Mutating a nanobody against a WXG100 protein from Actinoallomurus

The nanobody covers a helical surface of its target, a WXG100 family type VII secretion protein, where charged and polar side chains lie among aliphatic and aromatic ones. All structures and effects described here are computed, and none has been confirmed by experiment.

Target sequence: MANVPAIDSIDANLPLISDAADYIRGVHNALVTEHDNLQQFLLKLKADWNSNASISYDDAQRNWDQAADQVYEVLRNLYVALGHVHNNYLMTDGALAKQWNG

Starting nanobody: QVQLVESGGGLVQAGGSLRLSCAASGSFLRILSGGWYRQAPGKQRELVATINPEGEGAYADSVKGRFTISRDNAKNTVYLQMNSLKPEDTAVYYCRHLINSDGINGFYWGQGTQVTVSS

The predicted pose of the binder on its target:
């Protein structure tokens, strides 16, 4: 009894982990989409940008793309990591169920 | 895994036309938006044209009125029709698409296709 985690605490963690992973995946997907939308809008402004700005449009776009790629990687790593935690709880819950049922 | 394959490049005389294609292959994928970049020798890669999910295109000033981007969602393919080609259009052209693959959005690149415009 004392050496086995409570079934209820494992079950309570699974929905929270799944919700967090879904939320992070949603944020990742939205960020990638807004990055694409911004690129489309800025393409229309390129000539005015190069005429009136202290840095060129191509330089600004490369800086933004590089920064955005780093953010995407962090978000992907987070929801991948939550997926591993979720699977670990599922395997622990399944092992406990086998022990009790079997 | 998602793969993008460009085709349709080649050698063409100035004033001529080419149509580039970029087909996406993979399971459970949908192109959200498409795009074409180009890189001339000794220059940095630049965005040439984009197309959104509704089929609206946007273009770099250097190609407006000459290039048209389009899409065929049934074939998972994005096209770049290039008319009135000039020697300065000579470059390796790369497609880049925003693709949802099995619920995850990501940018994917093709390997590139050479376009050479002779005078």

Residues are numbered sequentially along each chain, without an antibody numbering scheme. Mutations are always in the nanobody, and each candidate is compared with the parent, the best design up to that point.

The first candidate carries Leu98 to Arg, Gly106 to Lys and Phe107 to Trp in CDR3, and is predicted to be severely damaging. In the parent, Leu98 and Phe107 share target Val32 and Asp36, and Phe107 also reaches target His35 and Tyr72. The candidate cannot be placed reliably, but added charge and bulk may crowd this patch.

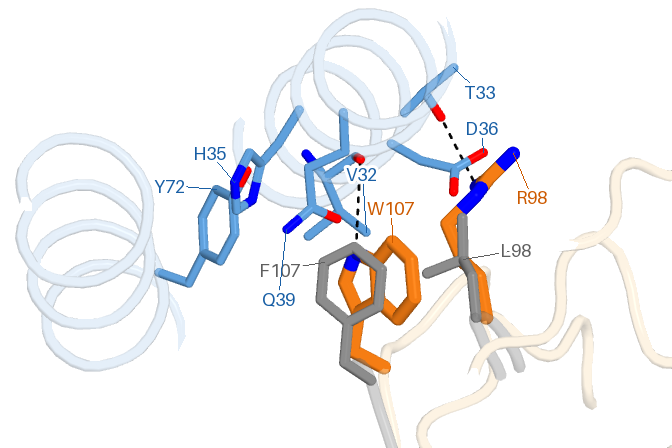
Phe107 to Trp and Leu98 to Arg near target Val32, His35, Asp36 and Tyr72, with old side chains gray, new ones orange and target residues blue. In every panel, a dashed line is a polar contact in that particular model; the text follows the consensus of the predictions, so the two can differ.

Ser33 to Ala, Asn105 to Ala and Phe107 to His are predicted to diminish binding. The alanines cannot keep the side-chain hydrogen bonds from Ser33 to target Asp36 and from Asn105 to target Thr33, and histidine is more polar than phenylalanine. Any of these could matter, since the new pose is uncertain.

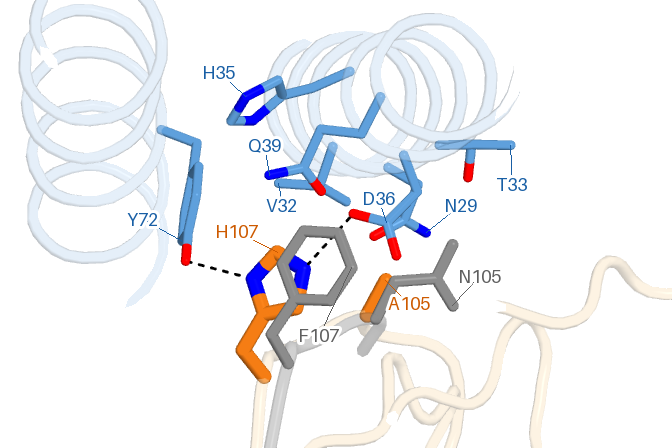
Asn105 to Ala and Phe107 to His beside target Asn29, Val32, Thr33 and His35.

Ser33 to Tyr, Tyr59 to Val and Leu98 to Ile give a large predicted loss. No dependable pose emerges. Tyr59 only grazes target Leu43, so the likelier causes lie around target Asp36, where a bulky ring replaces the small hydrogen-bonding Ser33 of CDR1.

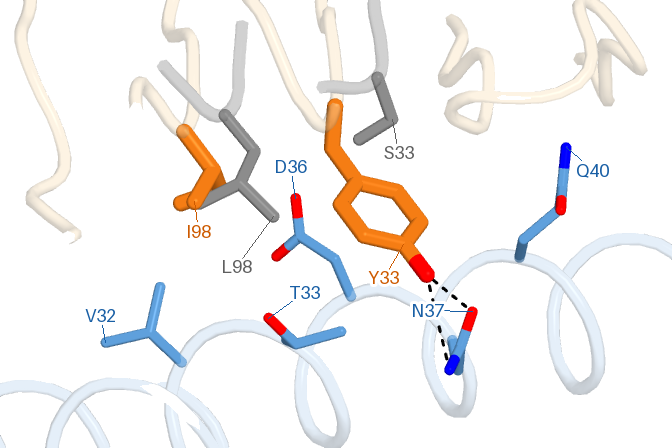
Leu98 to Ile and Ser33 to Tyr near target Val32, Asp36 and Gln40.

Thr50 to Leu, Ile104 to Trp and Asn105 to Tyr are predicted to boost binding greatly. In CDR2, Thr50 met only target Gln40, whereas leucine also reaches Gln39 and Leu43. In CDR3, Ile104 rested against target Tyr79, whereas tryptophan spreads across Arg25, His28, Leu75, Arg76 and Tyr79 and hydrogen bonds to His28. Tyr105 gives up the hydrogen bond to target Thr33 but keeps its backbone bonds to His28 and Asn29. Broader packing probably explains the gain, though the credit is shared. This candidate becomes the parent.

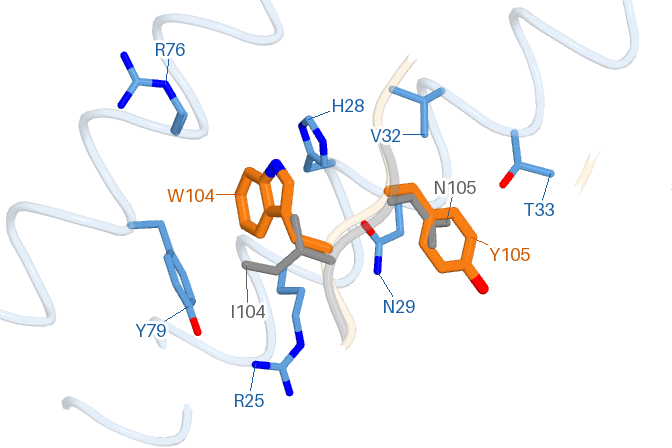
Asn105 to Tyr and Ile104 to Trp among target Arg25, His28, Asn29, Arg76 and Tyr79.

Tyr59 to Ile, Gly103 to His and Tyr105 to Lys are predicted to be neutral. The backbone bonds from positions 103 and 105 survive, as suits contacts that need no particular side chain. Lys105 picks up a hydrogen bond to target Thr33, while nanobody Tyr37 loses one to target Gln39. The parent stays.

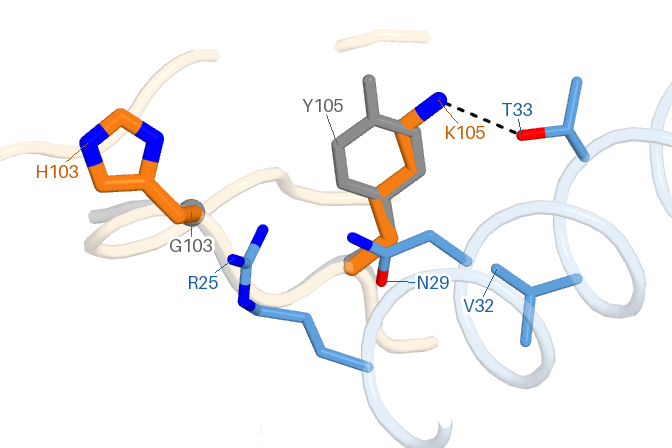
Tyr105 to Lys and Gly103 to His near target Arg25, Asn29 and Thr33.

With Ser33 to Lys, Gly103 to Ser and Tyr105 to Phe, predicted binding is much weaker. Lysine might in principle pair with target Asp36, but it may be too long for the space that Ser33 occupies. The pose is too doubtful to separate this from the CDR3 mutations.

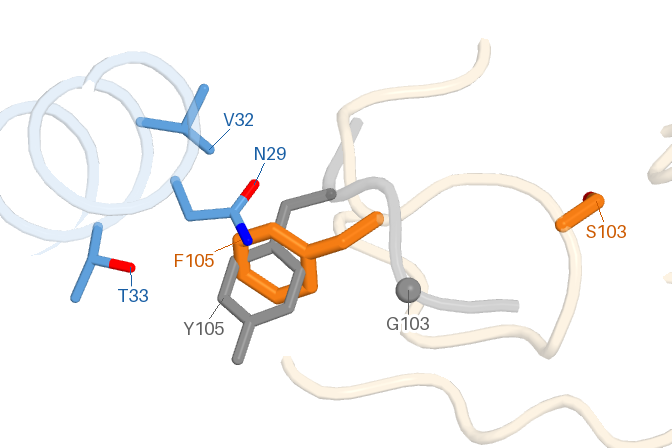
Tyr105 to Phe and Gly103 to Ser beside target Asn29, Val32 and Thr33.

Leu50 to Thr, Trp104 to Val and Tyr105 to Asn are predicted to be strongly deleterious. Thr50 merely brushes target Gln40 and Leu43, and Val104 makes only glancing contact where tryptophan lay. Asn105 regains the bond to target Thr33 but loses the backbone bond to His28. The restored polar contact apparently cannot replace the lost packing.

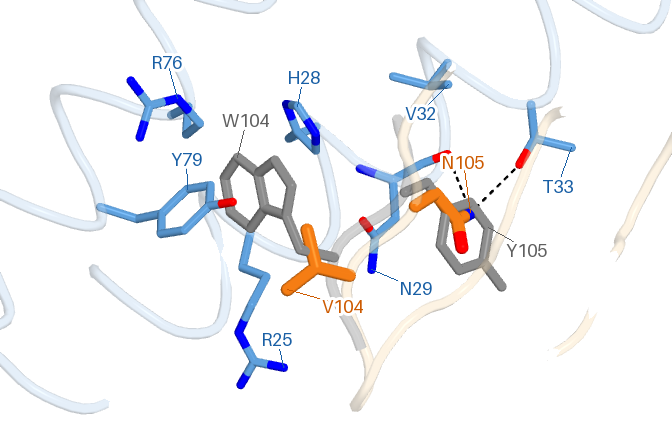
Trp104 to Val and Tyr105 to Asn near target Arg25, His28, Thr33 and Tyr79.

A candidate with Leu50 to Asn, Arg96 to Gln and Trp104 to Gln shows a steep predicted loss. Its placement is unresolved. Polar amides replace the side chains that cover target Leu43 and Tyr79, which plausibly weakens both patches, and CDR3 also loses a positive charge.

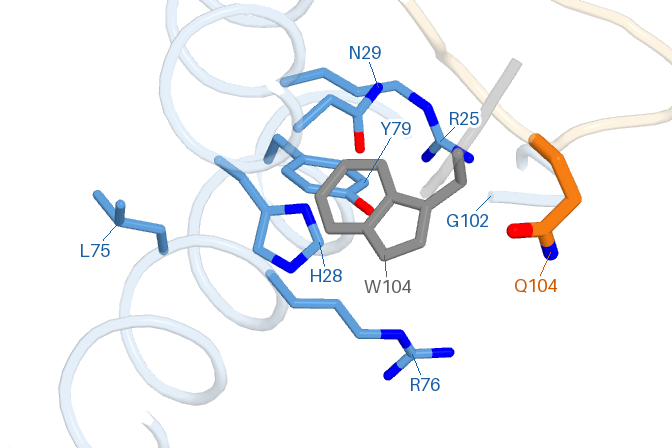
Trp104 to Gln among target Arg25, His28, Leu75, Arg76 and Tyr79.

Ala58 to Gly, Gly103 to His and Tyr105 to Phe are predicted to diminish binding sharply. Glycine removes the CDR2 methyl group that lay against target Leu43 and Lys44. His103 appeared in the neutral candidate, so Gly58 and Phe105 are more suspect, but there is no trustworthy pose to decide between them.

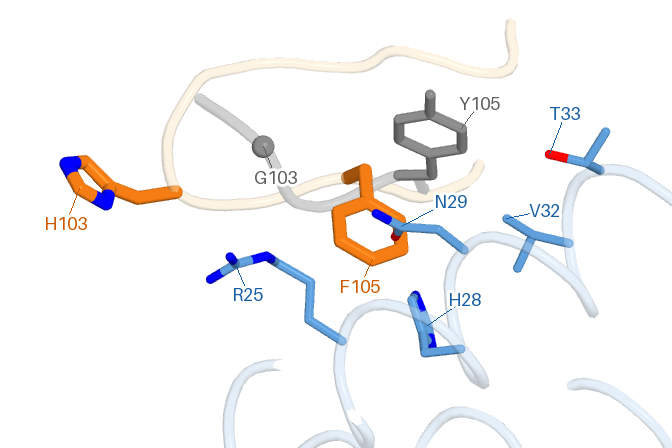
Tyr105 to Phe and Gly103 to His, overlaid on the parent's pose near target Arg25, Asn29 and Val32.

Ser101 to Tyr, Gly103 to Ser and Trp104 to Gly are predicted to be highly damaging. Position 101 makes no lasting contact before or after, and the backbone bond at 103 moves from target Asn29 to Arg25. Gly104 leaves the tryptophan site largely empty, while Tyr105 loses its bond to target His28 and Phe107 leaves target His35. This suggests that Trp104 also steadies the neighbouring loop. A new salt bridge from nanobody Glu56 to target Lys44 does not compensate.

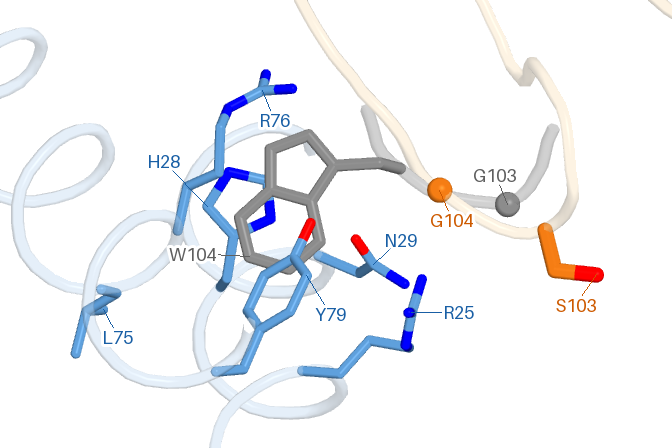
Trp104 to Gly and Gly103 to Ser near target Arg25, His28, Asn29 and Tyr79.

Predicted binding is far weaker with Ile51 to Tyr, Asn52 to Ala and Tyr105 to Asp. The original CDR2 residues only skim target Gln40, and the new pose is unclear, so contacts explain little. A carboxylate may sit poorly against target Val32, or Tyr51 may disturb CDR2.

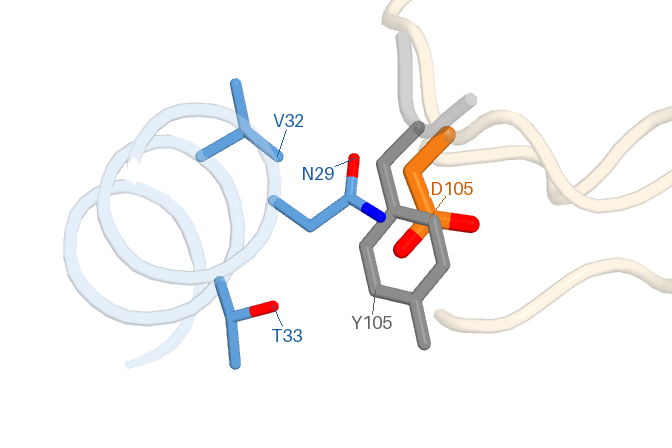
Tyr105 to Asp, overlaid on the parent's pose beside target Asn29, Val32 and Thr33.

Ser33 to Tyr, Trp104 to Tyr and Tyr105 to Ser bring a major predicted loss. Tyr104 remains aromatic but offers less surface to the site around target His28 and Tyr79, and Ser105 has little to lay against target Val32. With Ser33 also replaced and no settled pose, the cost of each is unknown.

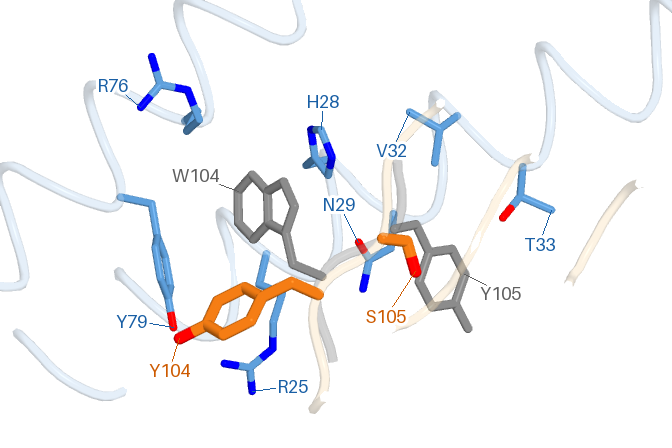
Trp104 to Tyr and Tyr105 to Ser, overlaid on the parent's pose near target His28, Val32 and Tyr79.

Leu50 to Asp, Ile51 to Phe and Phe107 to Glu are predicted to be very deleterious. The complex is poorly defined. Acids replace hydrophobic contacts with target Leu43 and Val32, and Glu107 would lie near target Asp36, so buried charge and repulsion are plausible causes.

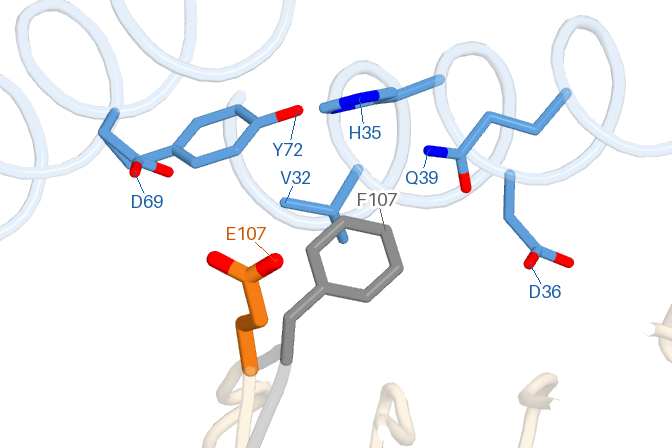
Phe107 to Glu, overlaid on the parent's pose near target Val32, His35, Asp36 and Tyr72.

Tyr59 to His, Tyr105 to Trp and Phe107 to Tyr are predicted to diminish binding. His59 stays peripheral, and Trp105 keeps its backbone bonds but leaves target Val32. Tyr107 hydrogen bonds to target Asp36 while giving up Val32, His35 and Tyr72, and nanobody Tyr37 loses its bond to target Gln39. The new hydrogen bond seems a poor exchange for that packing.

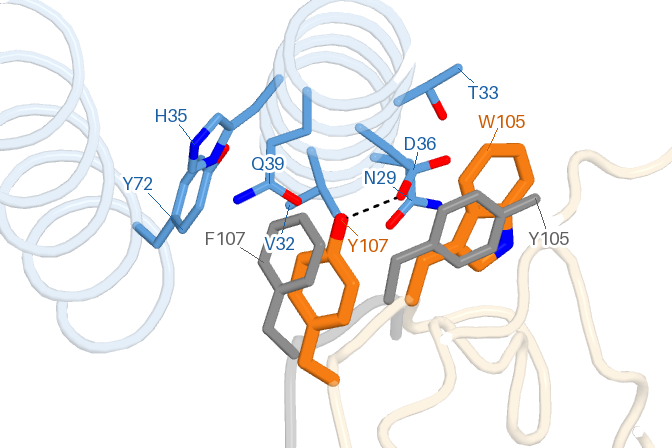
Tyr105 to Trp and Phe107 to Tyr near target Val32, His35, Asp36 and Tyr72.

Ala58 to Asn, Leu98 to Val and Gly103 to Asp are predicted to be beneficial. Asn58 keeps the contacts with target Leu43 and Lys44 and adds a hydrogen bond to Gln40. Asp103 retains the backbone bond to target Asn29 and forms a salt bridge with Arg25. Val98 loses target Val32 but stays against Asp36, and nanobody Arg96 gains a salt bridge with target Asp65. These polar pairs, added with Leu50, Trp104 and Phe107 intact, probably account for the gain. This candidate becomes the parent.

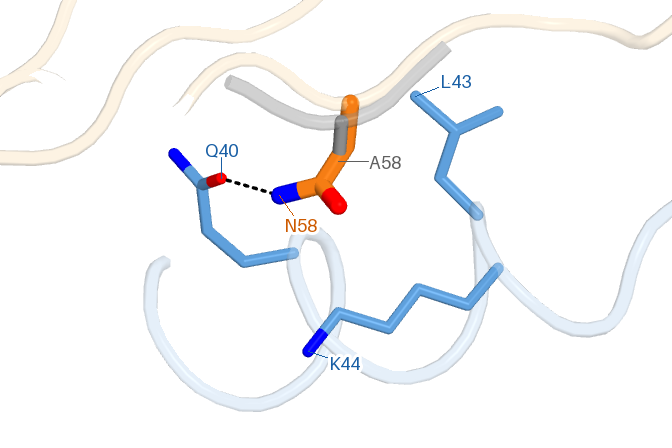
Ala58 to Asn beside target Gln40, Leu43 and Lys44.

On this parent, Leu50 to Thr, Trp104 to Val and Tyr105 to Asn give a large predicted loss. Thr50 retains only target Gln40, Val104 retains only target Arg25, and Asn105 again trades the bond to target His28 for one to Thr33. Nanobody Ile51 and Asn58 lose their bonds to target Gln40, although Arg96 gains a salt bridge with target Asp36. The polar network appears to depend partly on the larger side chains.

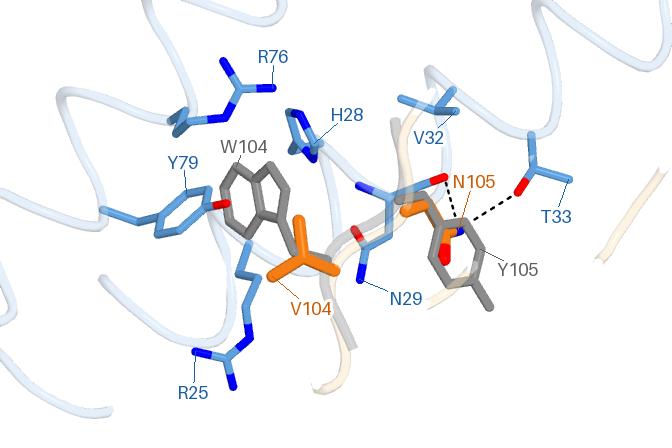
Tyr105 to Asn and Trp104 to Val among target Arg25, His28, Asn29 and Tyr79.

Asn58 to Ile, Tyr59 to Trp and Arg96 to Asn are predicted to be severely damaging. Isoleucine cannot make the side-chain bond to target Gln40, and asparagine cannot form the salt bridge with target Asp65. These are likely contributors, though no credible pose confirms them.

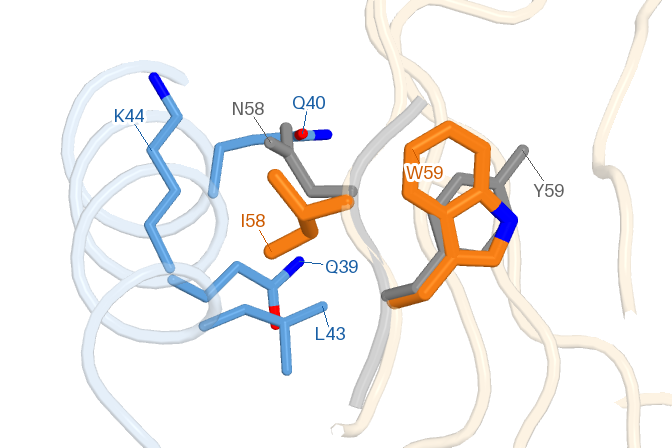
Asn58 to Ile and Tyr59 to Trp, overlaid on the parent's pose near target Gln40, Leu43 and Lys44.

The best design overall carries Leu50, Asn58, Val98, Asp103, Trp104 and Tyr105. Its predicted binding is far stronger than that of the starting nanobody, and its interface is modelled with moderate confidence.

Final nanobody: QVQLVESGGGLVQAGGSLRLSCAASGSFLRILSGGWYRQAPGKQRELVALINPEGEGNYADSVKGRFTISRDNAKNTVYLQMNSLKPEDTAVYYCRHVINSDDWYGFYWGQGTQVTVSS

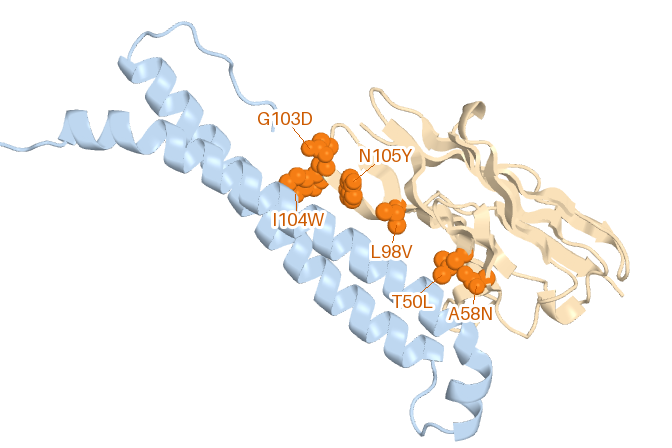
The final complex, with the target pale blue, the nanobody pale orange and the side chains that differ from the start as orange spheres.

The predictions favor hydrophobic anchors spread along this helical surface: tryptophan at nanobody position 104 against target Arg25, His28, Leu75, Arg76 and Tyr79, phenylalanine at 107 against target Val32, His35 and Tyr72, and leucine at 50 against target Gln39, Gln40 and Leu43. Around them, they favor matched polar partners, with Asp103 for target Arg25, Asn58 for target Gln40, Arg96 for target Asp65 and a small Ser33 for target Asp36. Position 105 contributes backbone bonds and contact with target Val32, and accepts tyrosine or, in one combination, lysine. They disfavor shrinking the anchors, making them polar or acidic, enlarging position 33, and trading broad packing for a hydrogen bond. Because every candidate combines several mutations, these preferences are inferred from the overall pattern.